# Editing a nanobody against a Nectriaceae WSC domain-containing protein

How do you grip a surface that mixes charges, hydrophobic side chains and exposed backbone? On this WSC domain-containing protein from Nectriaceae, all three shared one site spanning helices and loops. Covering polar groups strips away their water, a cost a binder must repay.

Target: MKISFVPLAFVAALAGFGEARNCTPKLDHCGHFLLDIGKYYSTISDELTRATKATCFKKSQINDALFSCGPNGTIKFKKYCKNGCQVGAMGKHDYCWT

Starting nanobody: EVQLVESGGGLVQAGGSLRLSCAASGSISGAKYIGWYRQAPGKQRVVVASILTGRPPKYSNSVKGRFTISRDNAKNTVYLQMNSLKPEDTAVYYCWLRFGPDEQYWGQGTQVTVSS

Folding the sequences together gives this model.
């Protein structure tokens, strides 16, 4: 007896759903944070390839890399966090554990 | 929406112990991060202890070996066991939960004062 509102509501949700956002300029971000906010996997992979000359990366290398955020969602590799990368409070830098 | 209420702060002599509790008004089992921050007078709020789900707890160097963060998902509560307290641990302690990039919650804080 249920009308097919679920497909229609699902379509409406998709219309306003799934958009990635850019990182915050001037803040440092963990790789795993960048993956949470948007479509950063290829951007991270490309920047790590540029910075380290490696072509393959473990999940831990991607997750626990620290990047600076620039204009228009650009990122630049800073370092790997050997003791893990801590996501800061909203609006603050992420950082490596010492 | 989750509300966090800290308790267990107070005045304690150096060398003493306190256990802080952070009661959440909703489920914490979906939280990606749990943490404790502190803010001493005239200083910035800084992380003391944090758990990223699926990883071991992490601690600032000033509290390693003395403080232990834990959680009880069934009770929707986060804890900070503070042992061997020093006067430099005097601060307001804040509970912190983060569910995602744009979803975080803070408690109002509980004062911890350690007298010499």
């Amino acid at each position: 007896m249920k009308i097919s509102f679920v497909p229609l509501a699902f379509v409406a949700a998709l219309a306003g759903f799934g958009e990635a956002r850019n990182c915050t300029p001037k803040l440092d971000h963990c790789g795993h944070f960048l993956l949470d906010i948007g479509k950063y996997y290829s951007t991270i992979s490309d920047e790590l390839t540029r910075a380290t000359k490696a072509t393959c990366f473990k999940k831990s290398q991607i997750n626990d890399a620290l990047f600076s955020c620039g204009p228009n969602g650009t990122i630049k590799f800073k370092k790997y966090c050997k003791n893990g990368c801590q996501v800061g409070a909203m609006g603050k830098h992420d950082y490596c554990w010492t | 929406e989750v509300q966090l209420v800290e308790s267990g702060g107070g005045l304690v002599q150096a060398g003493g112990s306190l256990r802080l509790s952070c009661a959440a008004s909703g489920s914490i089992s979906g939280a990606k991060y749990i943490g404790w921050y502190r803010q001493a007078p005239g200083k910035q709020r800084v992380v003391v202890a944090s758990i990223l789900t699926g990883r071991p707890p992490k601690y600032s160097n000033s509290v390693k070996g003395r403080f232990t963060i834990s959680r009880d998902n069934a009770k929707n509560t986060v804890y900070l066991q503070m042992n061997s307290l020093k006067p430099e641990d005097t601060a307001v302690y804040y509970c912190w939960l983060r569910f995602g990039p744009d979803e975080q919650y803070w408690g109002q804080g509980t004062q911890v004062t350690v007298s010499s």

No affinity experiments underlie these comparisons; structures and outcomes alike were predicted. Numbering is sequential along each chain and follows no antibody scheme.

## Step 1: E103P

Glu103, in CDR3, only grazed target Met90. Next to the starting design, the E103P variant was predicted to bind worse. Proline made no lasting contact; with so little contact to lose, its backbone restriction may have been responsible.

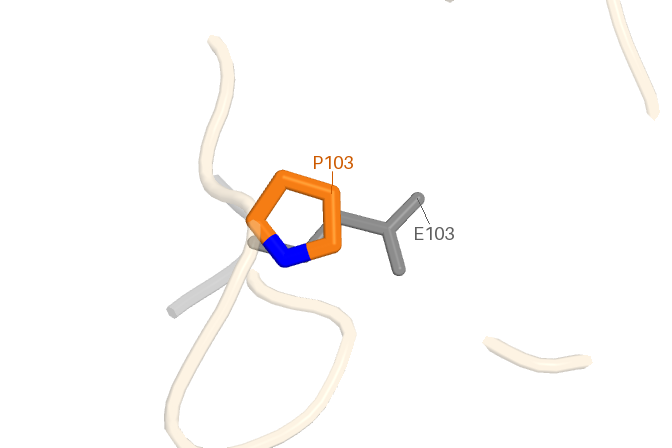
E103P, with the old side chain gray and the new orange; target residues, otherwise blue, are too distant to appear. Here and below, any dashes link polar atoms that lie close in one sampled model; a bond that most other predictions lack is treated as absent in the text.

## Step 2: Y33K, L52A, R98N

On the target, CDR1's Tyr33 hydrogen-bonded to His32 and touched Val87, CDR2's Leu52 brushed His32, and CDR3's Arg98 lay against Val87 and Met90 while bonding to the Gly88 backbone. With these three replaced, predicted affinity fell sharply. No reliable pose emerged, and no single edit could be blamed.

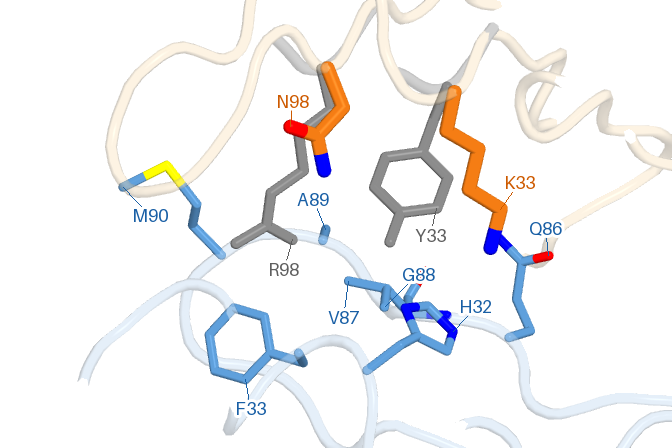
Y33K and R98N overlaid on the earlier pose, near target His32, Val87, Gly88 and Met90.

## Step 3: Y33F

This edit removed the hydroxyl from Tyr33, the hydrogen-bond partner of target His32. With Y33F in place, the binder underperformed the starting design in the prediction. The ring still met target His32 and Val87, but the hydrogen bond was gone, plausibly a cost in this background.

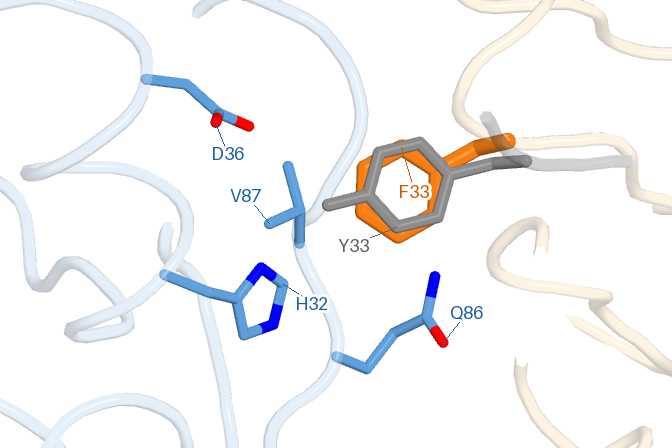
Y33F beside target His32, Asp36, Gln86 and Val87.

## Step 4: Q104E

Gln104 of CDR3 rested against target Met90 and hydrogen-bonded to its backbone. Compared with the start, the Q104E variant was predicted to bind better and became the best design so far. Glutamate kept both contacts, so these did not explain the gain; the added charge may have helped. In this model, binder Tyr33 touched target His32, Gln86 and Val87, now bonding to the Val87 backbone.

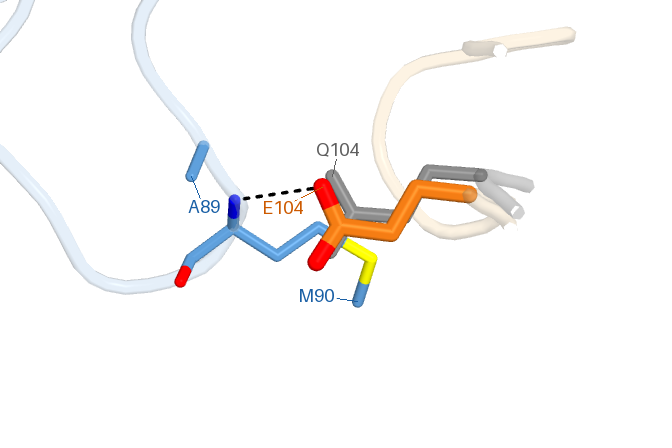
Q104E beside target Ala89 and Met90.

## Step 5: Y33F, S50G, P101T

Y33F returned with edits to CDR2's Ser50, which bonded to target Gln86 and touched Trp97, and CDR3's Pro101, which sat against the target's helical Phe33, Asp36 and Ile37. Modelled affinity dropped steeply. Threonine kept proline's partners, but positions 33 and 50 lost their hydrogen bonds. Those losses, or a looser CDR3, could have contributed.

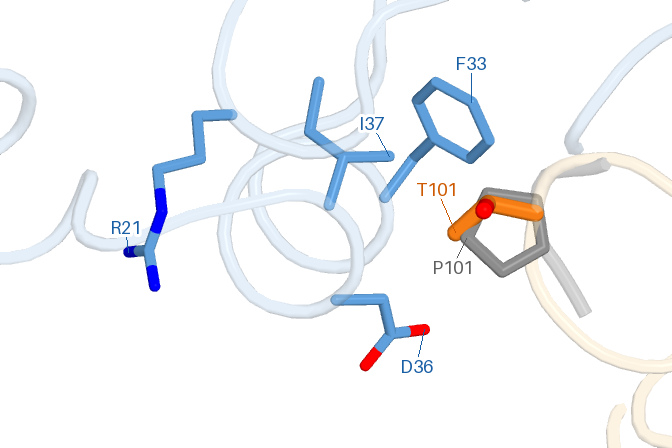
P101T beside target Arg21, Phe33, Asp36 and Ile37.

## Step 6: R55Y, P101G, D102E

Arg55 (CDR2) and Asp102 (CDR3) formed salt bridges with target Asp64 and Arg21, respectively, while Pro101 covered the helix. With all three edited, the binder was predicted to trail the best design so far badly. Glu102 preserved its bridge, Tyr55 traded its own for hydrogen bonds to target Lys59 and Asn63, and Gly101 offered only a backbone bond to target Asp36. These apparently could not replace the lost packing and charge pair.

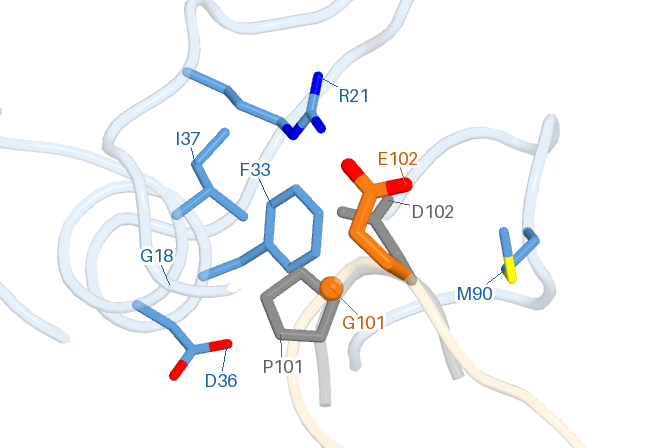
P101G and D102E near target Arg21, Phe33, Asp36 and Ile37.

## Step 7: Y33F, Y59Q, E103D

Tyr33 bonded to the target's Val87 backbone, whereas Tyr59 (CDR2) and Glu103 merely skimmed target Trp97 and Met90. Next to the best design so far, this variant was predicted to bind about equally well. The peripheral contacts stayed faint, and phenylalanine again lacked a hydrogen bond. That bond was perhaps dispensable here, or the other edits compensated.

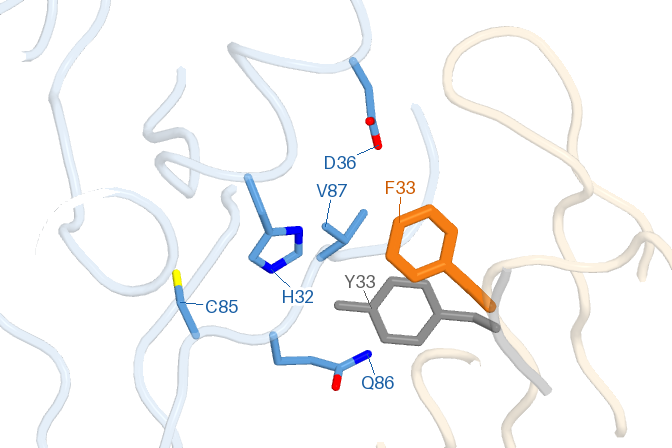
Y33F near target His32, Gln86 and Val87.

## Step 8: W96Y

Trp96 of CDR3 lay loosely along the target loop from Gln86 to Ala89. Through W96Y alone, computed affinity fell sharply. Tyrosine grazed target Gly88 to Met90, while binder Lys32 lost its salt bridge, Tyr33 its backbone bond and Arg98 its contact with target Val87. The larger indole probably supported its neighbours despite touching little itself.

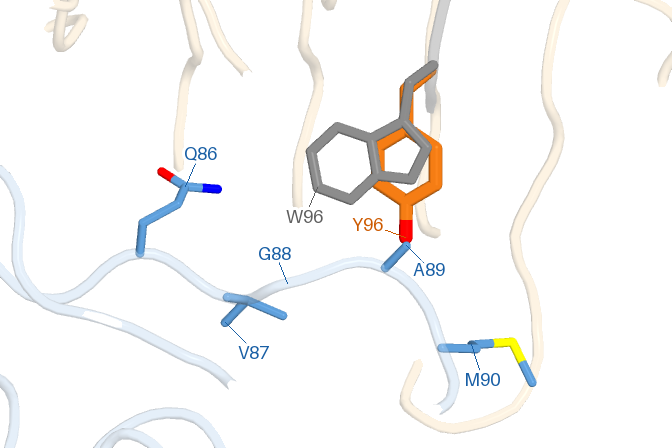
W96Y along target Gln86 to Met90.

## Step 9: S50Q, K58W, P101E

Ser50 bonded to target Gln86, CDR2's Lys58 bonded to the target's Asn83 backbone and touched Trp97, and Pro101 met the helix. With these edits, the binder greatly underperformed the best design so far in the model. Gln50 reached the target's Val87 backbone, but Trp58 lost lysine's hydrogen bond. Glu101 also placed an acid near target Asp36, possibly causing repulsion.

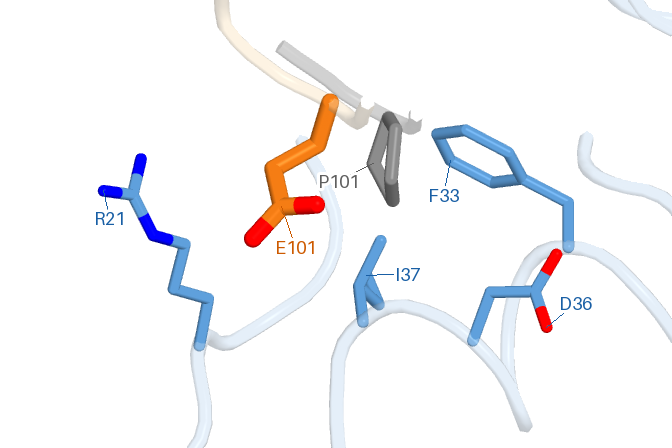
P101E beside target Arg21, Phe33, Asp36 and Ile37.

## Step 10: L52G, K58R, D102F

Leu52 brushed target His32, Lys58 engaged target Asn83 and Trp97, and Asp102 paired with target Arg21. The variant was expected to bind worse than the best design so far. Arg58 preserved lysine's contacts, Gly52 had no stable partner, and Phe102 touched target Arg21 without a complementary charge. The missing salt bridge was one plausible cause.

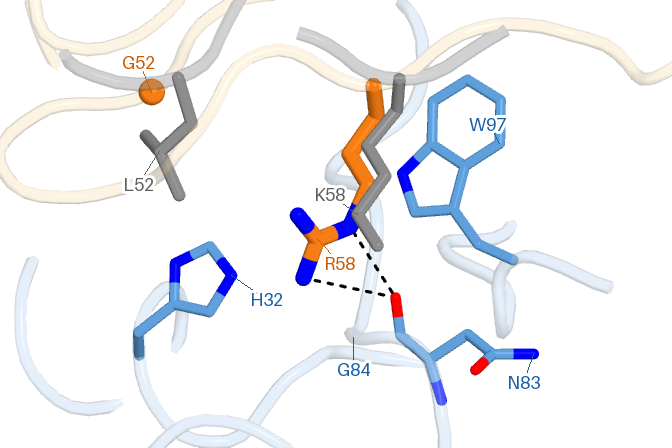
K58R and L52G near target His32, Asn83, Gly84 and Trp97.

## Step 11: Y33N

Tyr33 spanned target His32, Gln86 and Val87. When it became asparagine, predicted affinity held roughly steady. Asn33 hydrogen-bonded to target Gln86, and binder Leu52 settled against target His32, suggesting that other contacts could substitute for the aromatic ring.

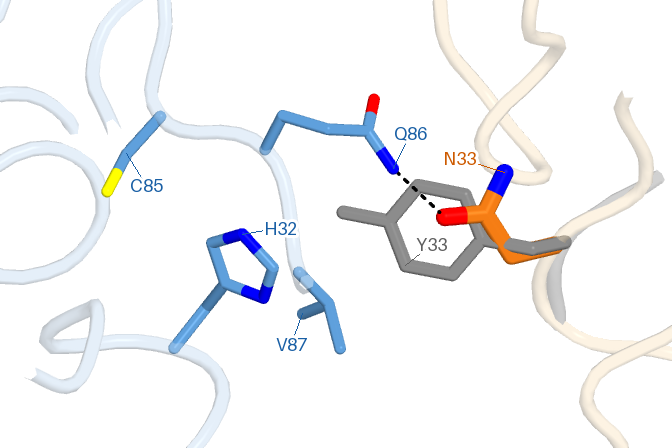
Y33N beside target His32, Cys85, Gln86 and Val87.

## Step 12: K32N, Y33S, D102H

Tyr33, against the target loop, changed along with Lys32 (CDR1) and Asp102, the charge partners of target Asp36 and Arg21. So edited, the binder was predicted to underperform the best design so far. Ser33 bonded to target Gln86, as the tolerated asparagine had, but both salt bridges vanished, making their loss the likelier explanation.

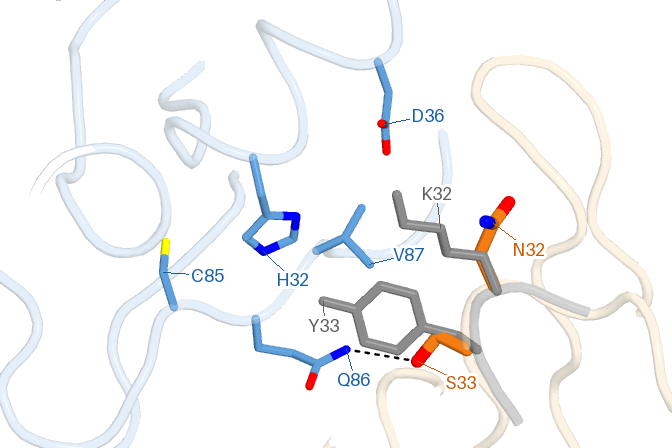
Y33S and K32N near target His32, Asp36 and Gln86.

## Step 13: Y33V, S50L, L52Q

Tyr33 and Ser50 hydrogen-bonded to target Val87 and Gln86, respectively, while Leu52 scarcely reached target His32. Next to the best design so far, this variant was predicted to bind better, and all three edits were carried forward.

Val33 contacted target Val87, and Leu50 leaned on target Gln86. Gln52 hydrogen-bonded to the target's His32 and Gln86 and the backbone of Cys85 and Val87. An amide both donates and accepts hydrogen bonds, so glutamine may have taken over the polar work while its neighbours supplied packing. No variant isolated its contribution.

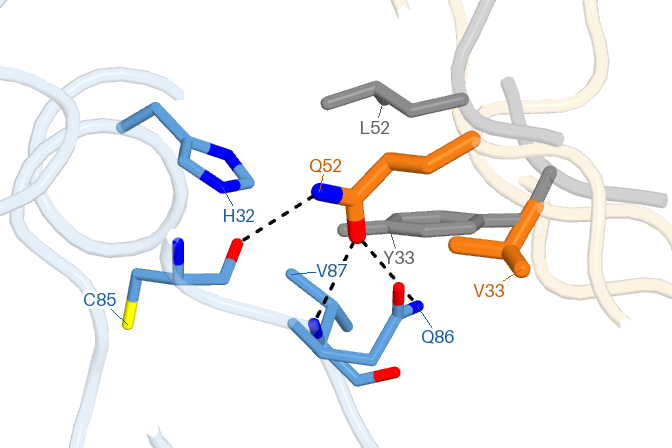
Y33V and L52Q beside target His32, Cys85, Gln86 and Val87.

## Step 14: V33A, K58E, R98H

Val33 touched target Val87, while Lys58 and Arg98 bonded to the target backbone at Asn83 and Gly88. With these replaced, computed affinity plunged. The pose was too uncertain to interpret, though glutamate cannot ordinarily donate lysine's hydrogen bond and histidine lacks arginine's reach.

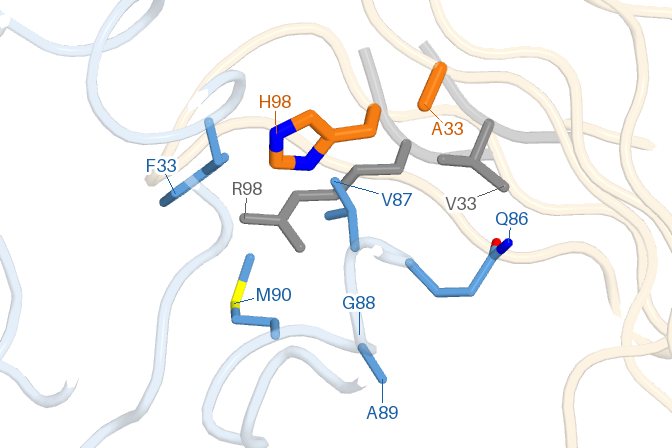
R98H and V33A overlaid on the earlier pose, near target Phe33 and Gln86 to Met90.

## Step 15: Y59I

Tyr59 made only glancing contact with target Trp97. With Y59I in place, the binder roughly matched the best design so far in predicted affinity, and the edit was not kept. Isoleucine was similarly peripheral, suggesting a tolerant position.

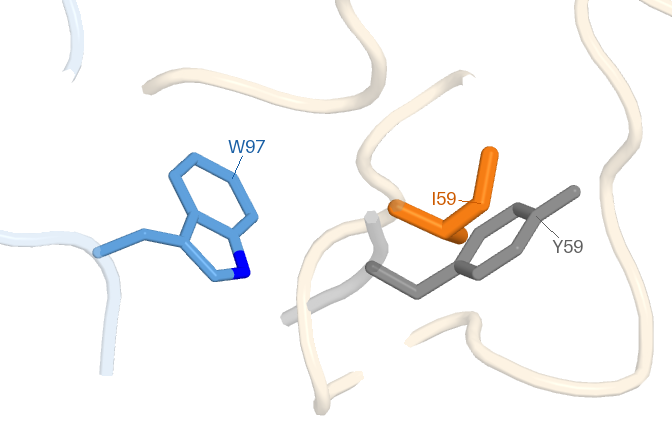
Y59I beside target Trp97.

## Step 16: K32Q, Q52N, W96M

Lys32 engaged target His32 and Asp36, Gln52 bonded to target His32 and the loop, and Trp96 now rested on target Gly88 and Ala89. This variant was predicted to bind far worse than the best design so far. No trustworthy pose was available to distinguish the effects of a lost charge, a shorter amide and a missing indole.

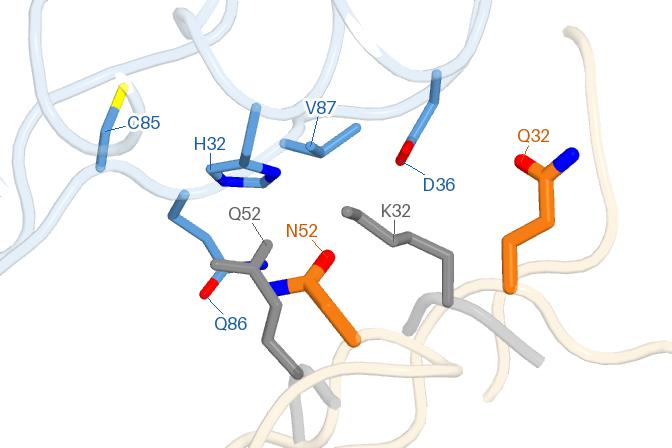
Q52N and K32Q overlaid on the earlier pose, near target His32, Asp36 and Cys85 to Val87.

## Step 17: G100R, P101M, E104Q

In CDR3, Gly100 had no stable partner, Pro101 covered the helix, and Glu104 held target Met90. After these edits, modelled affinity stayed about level, and they were not kept. Arg100 touched target Asp36, Met101 met target Arg21 and Ile37, and Gln104 retained glutamate's contacts. The new packing may have offset undoing Q104E.

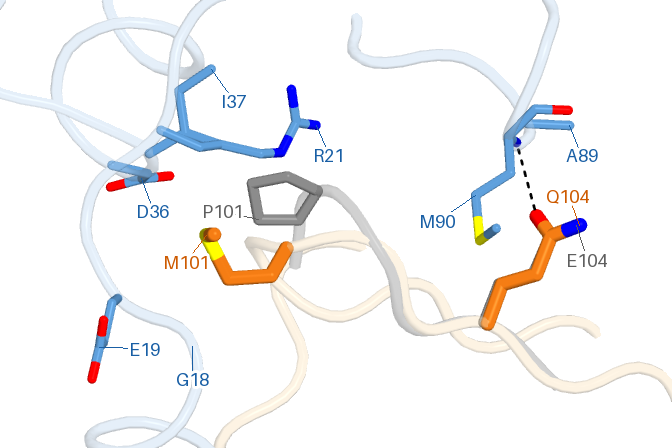
P101M and E104Q, with the old binder overlaid on the new pose, near target Arg21, Ile37 and Met90.

## What this target wants from a binder

The best design overall came from step 13 and carried Y33V, S50L, L52Q and Q104E. It had a confidently modelled interface and was predicted to bind better than the start.

Final nanobody: EVQLVESGGGLVQAGGSLRLSCAASGSISGAKVIGWYRQAPGKQRVVVALIQTGRPPKYSNSVKGRFTISRDNAKNTVYLQMNSLKPEDTAVYYCWLRFGPDEEYWGQGTQVTVSS

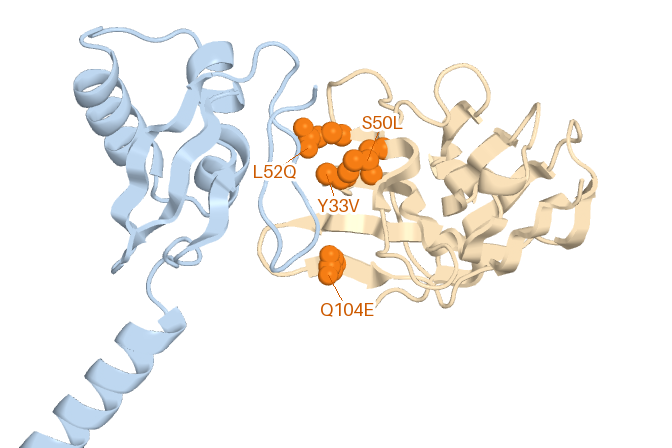
The final complex, with the target pale blue, the binder pale orange and side chains differing from the start as orange spheres.

Facing the target's Cys85 to Met90 loop, the predictions favored glutamine at binder position 52 together with aliphatic residues at 33 and 50, plus tryptophan at 96 and glutamate at 104. The best design also retained long hydrogen-bond donors at 58 and 98, proline against the helix at 101, and Lys32, Arg55 and Asp102 opposite target Asp36, Asp64 and Arg21. Those six positions were only edited in combinations, so their individual importance remained an inference.

Position 59 appeared tolerant, and 33 did not need a ring. The predictions argued against proline at 103, shrinking Trp96, and combinations that removed salt bridges, replaced Arg98 or put an acid at 101 beside target Asp36.